# Designing an antibody Fv against Bacillus subtilis YpzA

The target was the uncharacterized protein YpzA from Bacillus subtilis: MTSEFHNEDQTGFTDKRQLELAVETAQKTTGAATRGQSKTLVDSAYQAIEDARELSQSEELAALDDPEFVKQQQQLLDDSEHQLDEFKE

The starting Fv had these heavy (HC) and light (LC) chains, each numbered sequentially: VH: EVQLVQSGAEVKKPGESLKISCKGSGYLLTFGYLGWVRQMPGKGLEWMGYILLFRSKARYSEKFKVQVTISADKSISTAYLQWSSLKASDTAMYYCARMVFAVGFVYIEVVWGQGTLVTVSS VL: DIVMTQTPLSLSVTPGQPASISCRSSQSDEFDFFGGGLHWYLQKPGQSPQLLIYEASKRFSGVPDRFSGSGSGTDFTLKISRVEAEDVGVYYCMQGWLGPLTFGQGTKVEIK

The two are predicted to dock like this:
């Protein structure tokens, strides 16, 4: 068995796909935290954003030479962080 | 195919230091997250923390953050769990696990190491 | 921290009979997101844990269809329609949200 949930498709193991999933997680966690007005989930949302951002800055993704993809993902994280910052403050 | 191979069982005395390892192989070796899980004798699973292998940055559950150090050596695709001074209460099985993001959701431990039994007794 | 409470803690099942395990979260949030972060693992005797069900109801690759998961909100259930000898072990639910990930206490399933 592969370690991925989407069968052995190479796209399930790519660095780009993992970044996409991390960013989706950050977006959904941010929405859950702000929609439910839950301070408990705010810490989880910031953690999800930080994890995705660190992944977006990896040497492995830089080596893929697709800076527009990475820039787009980083913008989505900026949007989520802004949403959390406004909610928290 | 991703595989996680942990270092062998350890028998130690209280106060001694210890560093156990988890080495990954397969196409995700240098990229991703490895988590550590403790299982005390006869007890359930406890999440301890994880490390981002590509950045060697660790995150911990609050319970464990002052008790252990999680580190990595990306060049050999290896994560470590380390104590500076073991206690008898550290006697447990320790698992490493490869963590991935699921579609639209957070971490899932999908691939597990075989475990490292650590016994601490006088 | 989110506490995951499993019931029962132990089951003794006649081969071929169904089994059902419940998992309840201490977090009473209204978020559907939590159900997507709920997973089930089996630890067979002497083995490492293995993933069975992810995102509350999705079977991991290679898991027999006699295993099914359901639930939402704070209450989740794992069902085995016909328990076989290879199904013995300890079953754990786990919430996989960022922050402290937490496991239930485990449910030991035995054949009687």
């Amino acid at each position: 068995m592969t370690s991925e949930f989407h069968n052995e498709d190479q796209t399930g193991f790519t660095d780009k796909r993992q970044l996409e999933l991390a960013v989706e997680t950050a977006q959904k966690t941010t929405g859950a935290a702000t929609r439910g007005q839950s301070k408990t989930l705010v810490d989880s949302a910031y953690q999800a954003i930080e994890d995705a951002r660190e992944l977006s800055q990896s040497e492995e993704l830089a080596a893929l030479d697709d800076p527009e993809f990475v820039k787009q993902q980083q913008q989505l994280l900026d949007d989520s962080e802004h949403q959390l910052d406004e909610f928290k403050e | 195919e991703v595989q996680l191979v942990q270092s062998g069982a350890e028998v130690k005395k209280p106060g001694e230091s210890l560093k156990i390892s988890c080495k990954g192989s397969g196409y995700l070796l240098t990229f991703g997250y490895l988590g550590w899980v403790r299982q005390m004798p006869g007890k359930g699973l406890e999440w301890m923390g994880y490390i981002l292998l590509f950045r060697s940055k660790a995150r911990y559950s609050e319970k464990f953050k002052v008790q252990v150090t999680i580190s990595a050596d990306k060049s050999i695709s290896t994560a470590y769990l380390q104590w500076s001074s073991l206690k008898a209460s550290d006697t447990a099985m320790y698992y490493c696990a490869r963590m991935v993001f699921a579609v639209g959701f957070v971490y899932i431990e999908v691939v597990w190491g075989q475990g490292t039994l650590v016994t601490v007794s006088s | 921290d989110i506490v995951m409470t499993q019931t029962p803690l132990s089951l003794s099942v006649t081969p071929g009979q169904p089994a059902s395990i419940s998992c309840r979260s201490s977090q009473s949030d209204e978020f559907d997101f939590f159900g997507g972060g709920l997973h089930w693992y089996l630890q067979k005797p002497g083995q490492s844990p293995q993933l069975l069900i992810y995102e509350a109801s999705k079977r991991f690759s290679g898991v027999p269809d006699r295993f099914s998961g359901s639930g939402s909100g704070t209450d989740f259930t794992l069902k085995i329609s016909r328990v076989e000898a290879e199904d013995v072990g300890v079953y754990y639910c786990m919430q996989g949200w960022l922050g402290p990930l937490t496991f239930g206490q485990g449910t030991k399933v035995e054949i009687k």

All structures and binding effects described here were predicted by computation, not measured in experiments.

## CDR-H2 and the neighbouring heavy-chain loops

The first step made HC K57R/R59H/G104Q in the starting design, the initial template. HC K57 had formed salt bridges with target E50 and E54, HC R59 had paired with target D51 and rested on Q47, and HC G104 had grazed target K28. What the changes did, in the prediction, was leave binding about as it was, so the template stayed. In a shifted pose, HC R57 reached all three acids, HC H59 hydrogen-bonded to target Q47, and HC Q104 lay against target T25 and K28. The new arginine may have covered for the one removed.

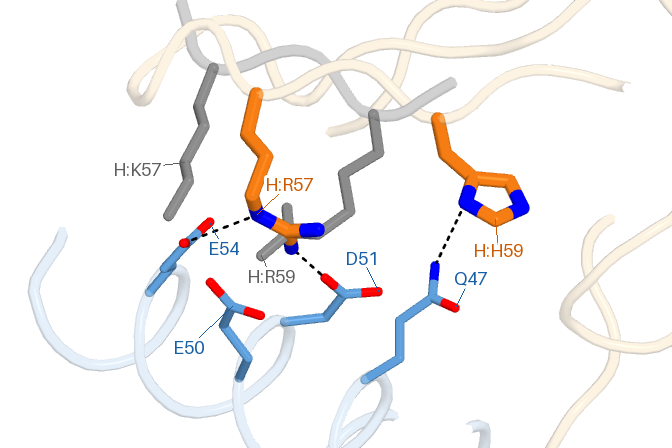
HC K57R/R59H beside target Q47, E50, D51 and E54, with old side chains in gray, new ones in orange and target residues in blue. Only one of the repeated predictions is pictured each time, with dashes for its possible hydrogen bonds; the text goes by what most predictions agree on, which may be fewer bonds.

Next came HC L53M/F54S/F101Y. HC L53 had had no stable partner, HC F54 had rested on target E54, L55 and S58, and HC F101 on target L21, A22 and T25. If these changes were made, the model predicted, the Fv would bind better, and this became the template. HC Y101 kept the old ring's partners, added target L55 and made a backbone hydrogen bond with target Q18. HC S54 only brushed target E54, and HC M53 stayed unengaged. Removing the bulky HC F54 may have helped HC L52 reach target L55 and HC R55 pair with target E54, but no single change could be credited.

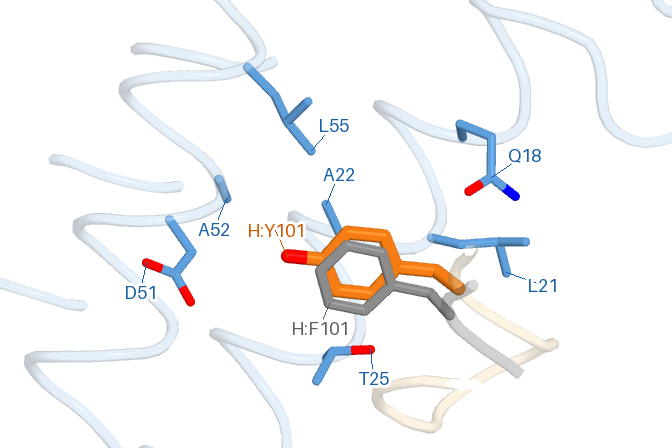
HC F101Y among target Q18, L21, A22, T25 and L55.

HC L52Y/R55H replaced a leucine lying on target E54 and L55 and an arginine salt-bridged to target E54. The pair seemed to diminish predicted affinity and was dropped. HC Y52 kept both partners and bonded to the backbone of target E54, while HC H55 touched that glutamate without a salt bridge. The pose moved, and HC Y107 lost its hydrogen bond to target D51. Histidine, short and mostly neutral, was probably a poor substitute beside an acid, though the larger tyrosine may have contributed.

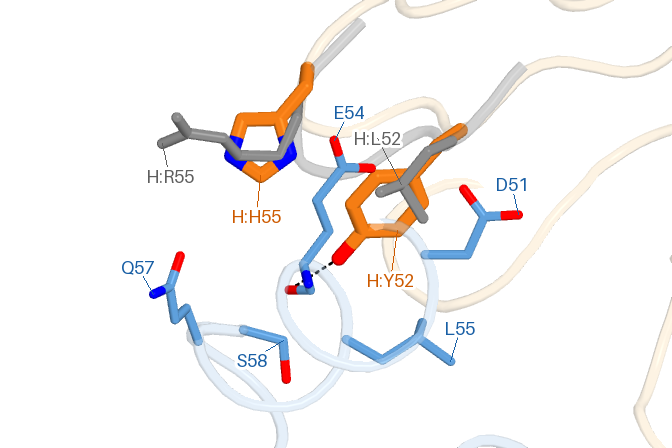
HC L52Y/R55H near target D51, E54, L55, Q57 and S58.

Before HC Y27Q/G32M/K57N, the tyrosine had touched target E8, the glycine had skimmed target L55, and the lysine had paired with target E50. With these changes in place, the target was predicted to be engaged far worse than by the template, which was kept. No reliable pose emerged, so contacts could not explain the result. Crowding at the former glycine and loss of a positive charge were both plausible causes.

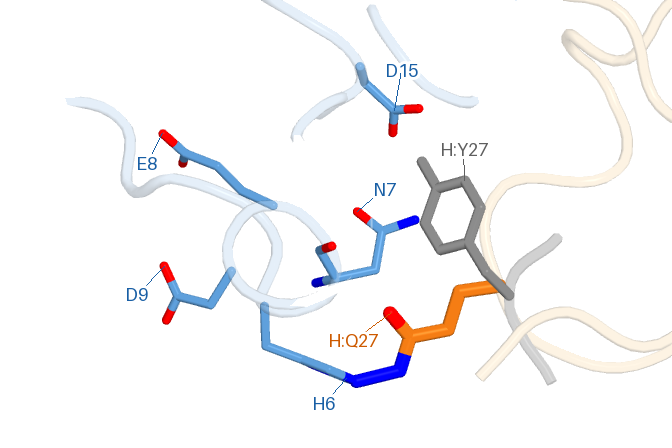
HC Y27Q with target H6, N7, E8, D9 and D15.

## HC position 31 and the contacts around target D51

HC F31K replaced a ring that had spanned target D15, L55, S58, E60 and L61. Modelling suggested that binding was probably poorer, and the phenylalanine stayed. In a shifted pose, HC K31 formed a salt bridge with target D15 and still touched E60, but left the other three. The new ion pair may not have repaid the cost of putting a charge into a partly hydrophobic site.

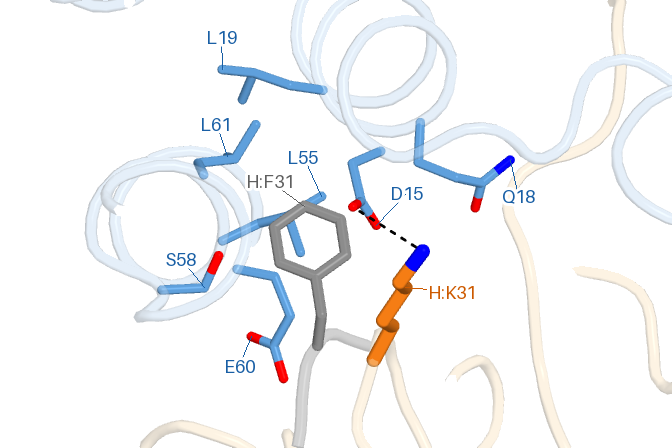
HC F31K among target D15, L55, S58, E60 and L61.

HC F31L/R55N exchanged the same ring along with the arginine paired with target E54. This variant was computed as probably associating less readily than the template and was set aside. HC L31 retained target D15, L55 and E60, but HC N55 hardly reached target E54. As the pose moved, HC Y101 and HC F105 lost contacts with target T25. Since leucine preserved much of the packing, the missing salt bridge was the likelier cause.

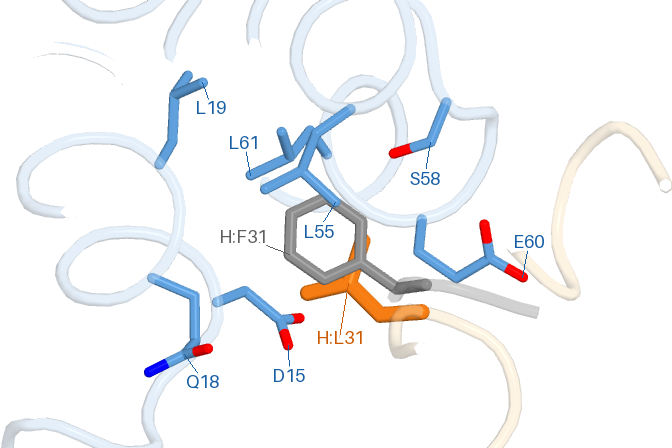
HC F31L with target D15, L55, S58, E60 and L61.

HC Y50D altered a tyrosine that had hydrogen-bonded to target Q47 and D51. What this change did was reduce predicted binding, and it was not kept. HC D50 found no lasting partner, the pose shifted, and HC Y33 lost its bond to the backbone of target D51. Aspartate was presumably too short to replace the tyrosine, and its charge ill suited to an acidic stretch of helix.

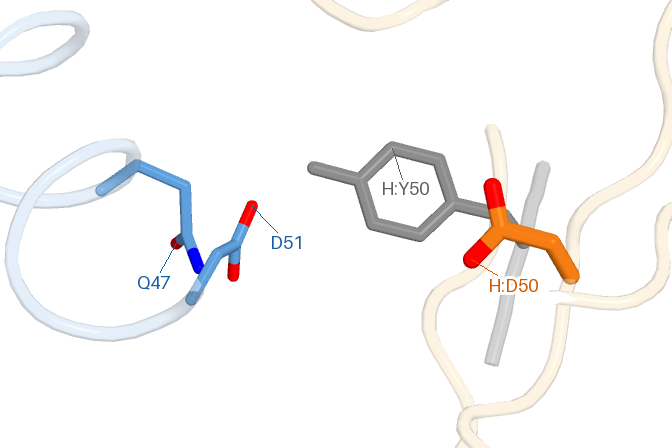
HC Y50D opposite target Q47 and D51.

The next step combined HC F31H with LC E30Q/F33N. Unlike the well-packed HC F31, LC E30 had had no regular contact and LC F33 had only grazed target A32. If these changes were made, the Fv was expected to bind about equally well, so the template stood. In a shifted pose, HC H31 touched target D15 and hydrogen-bonded to E60, LC N33 met target K28, and LC Q30 brushed target R35. Histidine gave up the same leucine contacts as lysine had, so its hydrogen bond, its lack of a full charge or the LC changes may have made the difference.

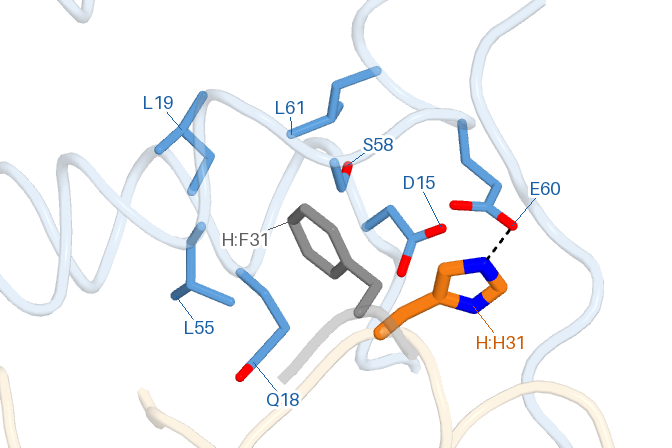
HC F31H beside target D15, L55, S58, E60 and L61.

## CDR-H3 and CDR-L1 along target L21 to L41

In HC S54N/F105E, the old serine had lightly touched target E54, and the phenylalanine had bonded to target T25 through its backbone. The changes seemed to leave predicted affinity intact and were not carried forward. The pose shifted and HC N54 settled against target S58, while HC E105 kept the bond to target T25. A main-chain bond can survive very different side chains, which probably explained the tolerance there.

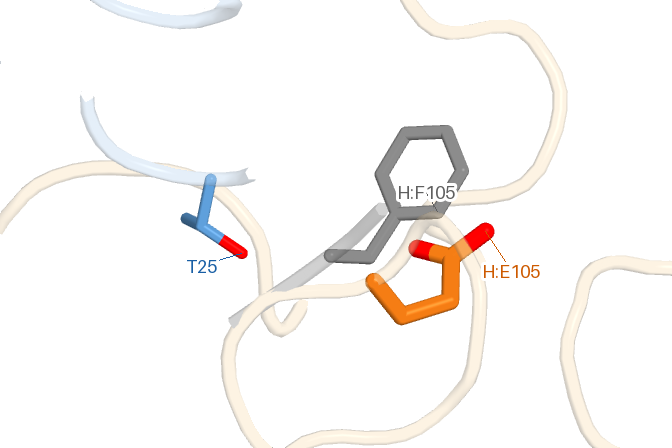
HC F105E next to target T25.

LC F31V changed a residue that had lain on target G36, S38 and L41 in the starting design but had no persistent contact in the current template. With valine in place, the target was engaged better in the model, and this became the template. LC V31 nestled against target A32 and L41. A compact, branched side chain apparently fitted this small hydrophobic patch better than a ring, and here the gain belonged to one change.

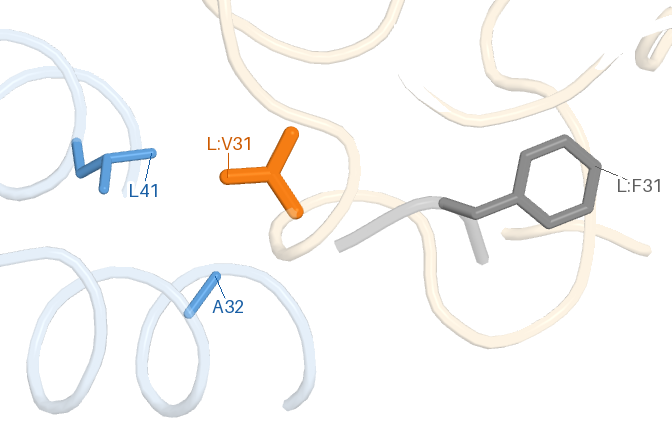
LC F31V near target A32 and L41, with the old binder laid onto the new pose.

HC V103S/F105S replaced a valine that had scarcely reached target L21 and the phenylalanine whose backbone bonded to target T25. The calculation suggested better binding, and both serines entered the template. HC S103 lightly touched target L21, E24 and K28, and HC S105 preserved the backbone bond. These contacts did not explain the gain. Small polar residues may have suited this partly charged edge better than hydrophobic groups with little to pack against.

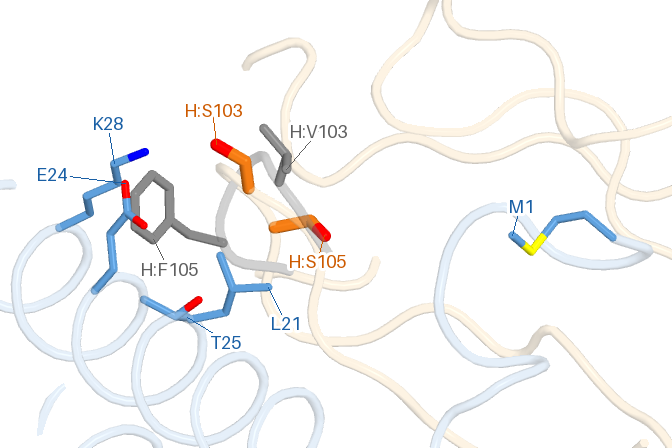
HC V103S/F105S alongside target L21, E24, T25 and K28.

## Target E54 to E60 and the CDR3 contacts

HC T30S removed a methyl group from a threonine hydrogen-bonded to target E60. The variant was predicted to associate less readily than the template, so threonine stayed. HC S30 kept the bond, but the pose shifted and HC Y33 and HC Y50 lost contacts with target D51. The local contact did not account for the result; serine's greater freedom may have altered how the loop sat.

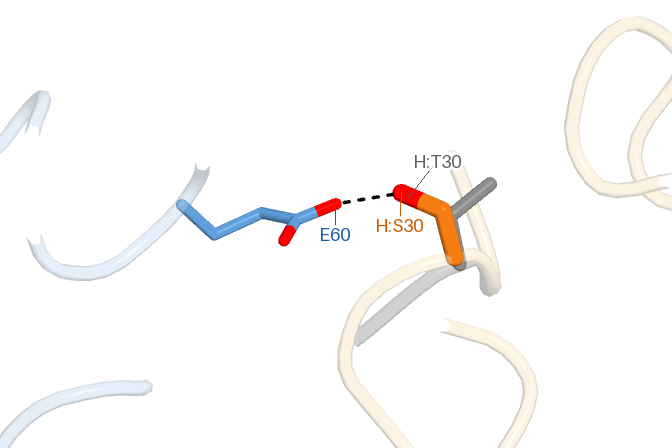
HC T30S beside target E60.

Before HC G32S/R55N, the glycine had just reached target L55. The arginine by now lay along target E54, Q57 and S58, with a salt bridge to the first and a hydrogen bond to the second. What the pair did was sharply reduce predicted binding, and it was discarded. HC S32 had no stable contact, HC N55 only skimmed target E54, and in the shifted pose HC F31 left target L55, S58 and L61. Both large losses so far had involved HC G32, suggesting that the loop needed glycine's small size or backbone freedom, although neither step isolated it.

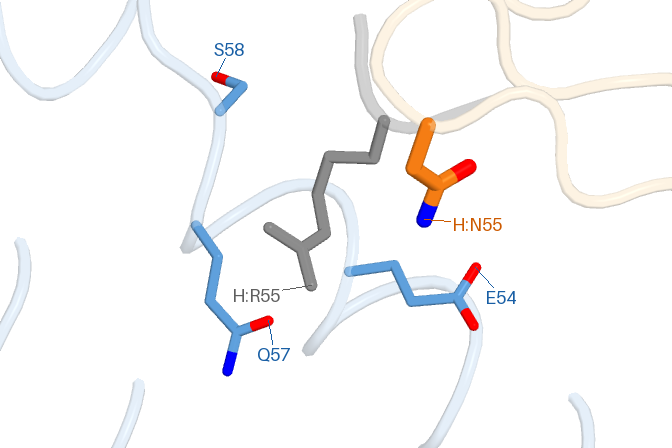
HC R55N with target E54, Q57 and S58.

LC W97L replaced a tryptophan that had hydrogen-bonded to target T29 and rested on A32. If this change was made, the Fv was predicted to bind about as well as before, and the template was retained. LC L97 leaned on target T29 without the bond. Modest packing may have sufficed here, or new contacts between the HC and the target's N-terminal residues may have compensated.

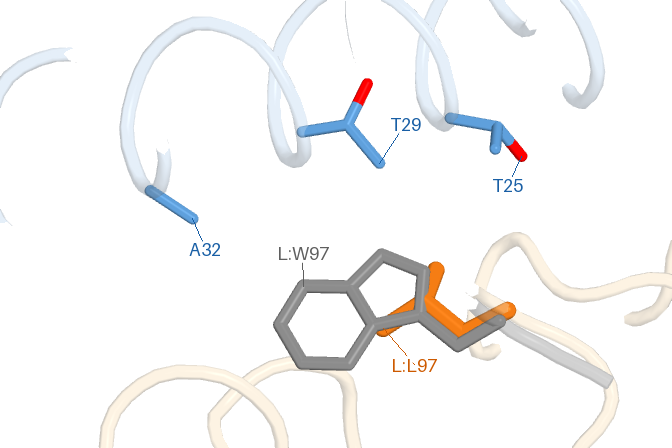
LC W97L near target T25, T29 and A32.

HC R55Y/R59K changed two arginines, the first lying along target E54, Q57 and S58, the second touching target Q47 and pairing with E50 and D51. The changes seemed to lower computed affinity and were not adopted. HC Y55 touched target E54 and bonded to the backbone of Q57, while HC K59 paired with target D51 and E54. Losing a positive charge against this acidic helix probably outweighed the new contacts, though either change could have contributed.

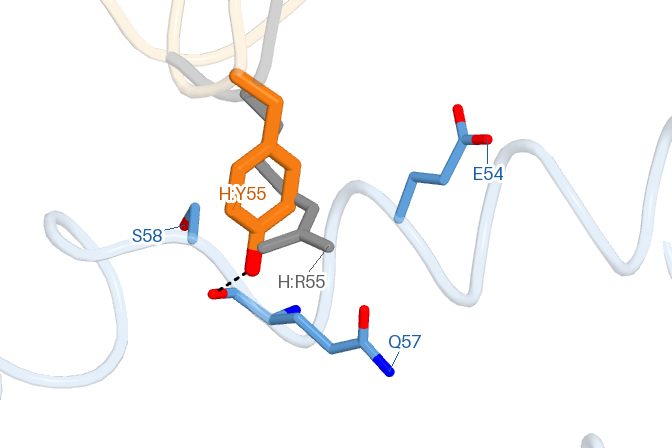
HC R55Y beside target E54, Q57 and S58.

HC T30N/A102V altered the threonine bonded to target E60 and an alanine that had grazed target L21. With both in place, the modelled target was engaged about as well as by the template, which stayed. In a shifted pose, HC N30 touched target E60 without the hydrogen bond, and HC V102 met target F13. Taken with HC T30S, this suggested that the bond alone did not decide the outcome, although the valine might have offset a loss.

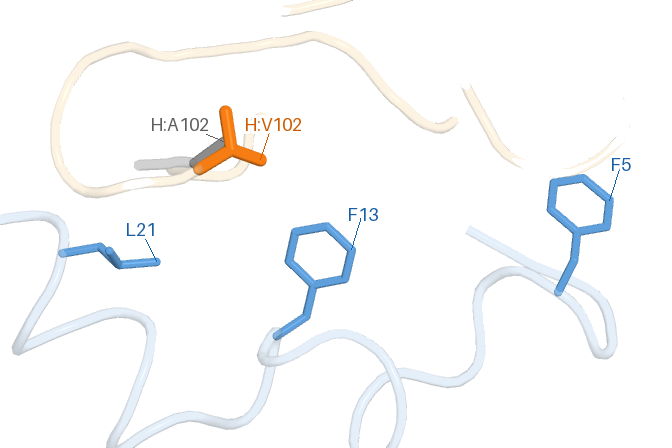
HC A102V among target F5, F13 and L21.

HC R55T changed only the arginine that had held target E54, Q57 and S58. Modelling suggested poorer binding, and arginine was kept. HC T55 made only glancing contact with target E54, the pose moved, and HC R59 lost its salt bridge to target E50. This step isolated the position and supported the inference that it needed length and positive charge together.

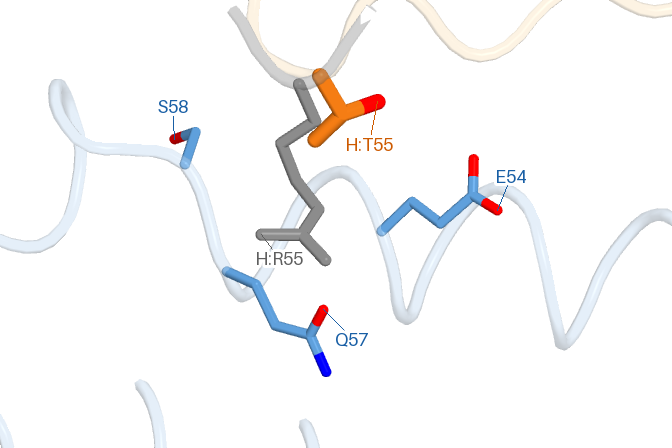
HC R55T opposite target E54, Q57 and S58.

HC F31L/V100D replaced the ring spanning target D15, L55, S58, E60 and L61, and a valine that had brushed target Q18. The variant was predicted to associate about as readily as the template and was not taken up. Despite a shift in pose, HC L31 kept all those partners except target S58, and HC D100 rested on target Q18. Leucine thus appeared an adequate substitute in this setting, pointing again to HC R55N as the likely liability in HC F31L/R55N.

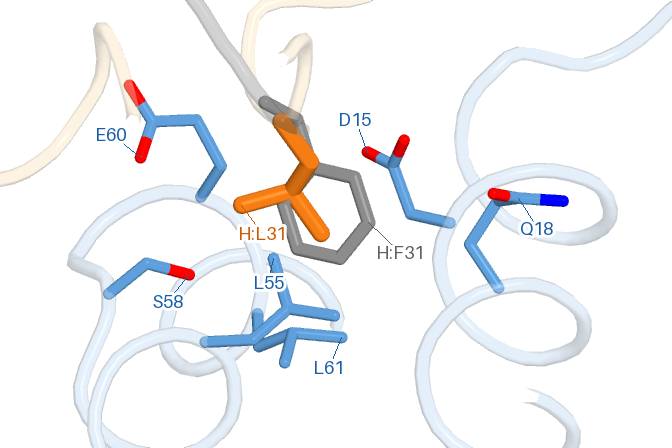
HC F31L among target D15, Q18, L55, S58, E60 and L61.

## The whole interface

The best design carried HC L53M/F54S/F101Y/V103S/F105S and LC F31V. It was predicted to bind far better than the starting Fv, with moderate confidence in the modelled interface.

Its sequences were: VH: EVQLVQSGAEVKKPGESLKISCKGSGYLLTFGYLGWVRQMPGKGLEWMGYILMSRSKARYSEKFKVQVTISADKSISTAYLQWSSLKASDTAMYYCARMVYASGSVYIEVVWGQGTLVTVSS VL: DIVMTQTPLSLSVTPGQPASISCRSSQSDEVDFFGGGLHWYLQKPGQSPQLLIYEASKRFSGVPDRFSGSGSGTDFTLKISRVEAEDVGVYYCMQGWLGPLTFGQGTKVEIK

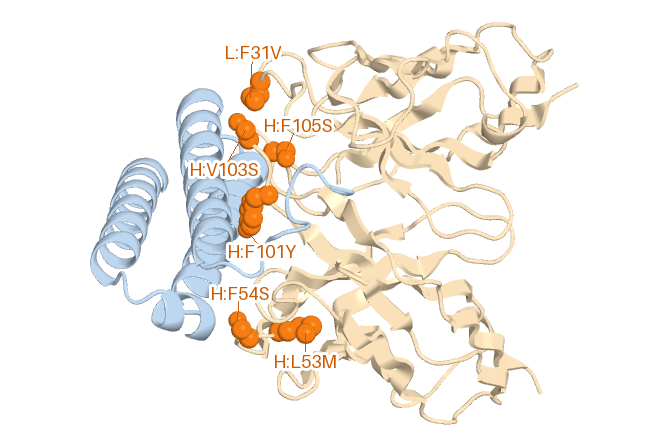
The whole final complex, with the target in pale blue, the binder in pale orange and side chains that differ from the start as orange spheres.

The predictions favored long, positive side chains and hydrogen-bond donors against the acidic helix bearing target E50, D51 and E54. Arginine at HC 55 was the clearest preference, since every variant lacking it fared worse or probably worse. HC R59 supplied further salt bridges, while HC Y33, HC Y50 and HC Y107 all hydrogen-bonded to target D51. Nearby, the models favored threonine at HC 30, an uncharged packing residue such as phenylalanine at HC 31, and probably glycine at HC 32.

Along target L21, A22 and T25, the favored designs placed an aromatic ring at HC 101 and had serines at HC 103 and HC 105, the latter bonding through its backbone. Those gains came from grouped changes. The preference for a small hydrophobic residue at LC 31, near target L41, was shown by a single change, while LC 97 tolerated leucine in place of tryptophan.

The predictions argued against neutral replacements for HC R55, aspartate at HC 50 and serine at HC 30, and less certainly against lysine at HC 31 or an added side chain at HC 32. New contacts with the target's N-terminal residues appeared in both ties and losses, and did not by themselves signal better predicted binding.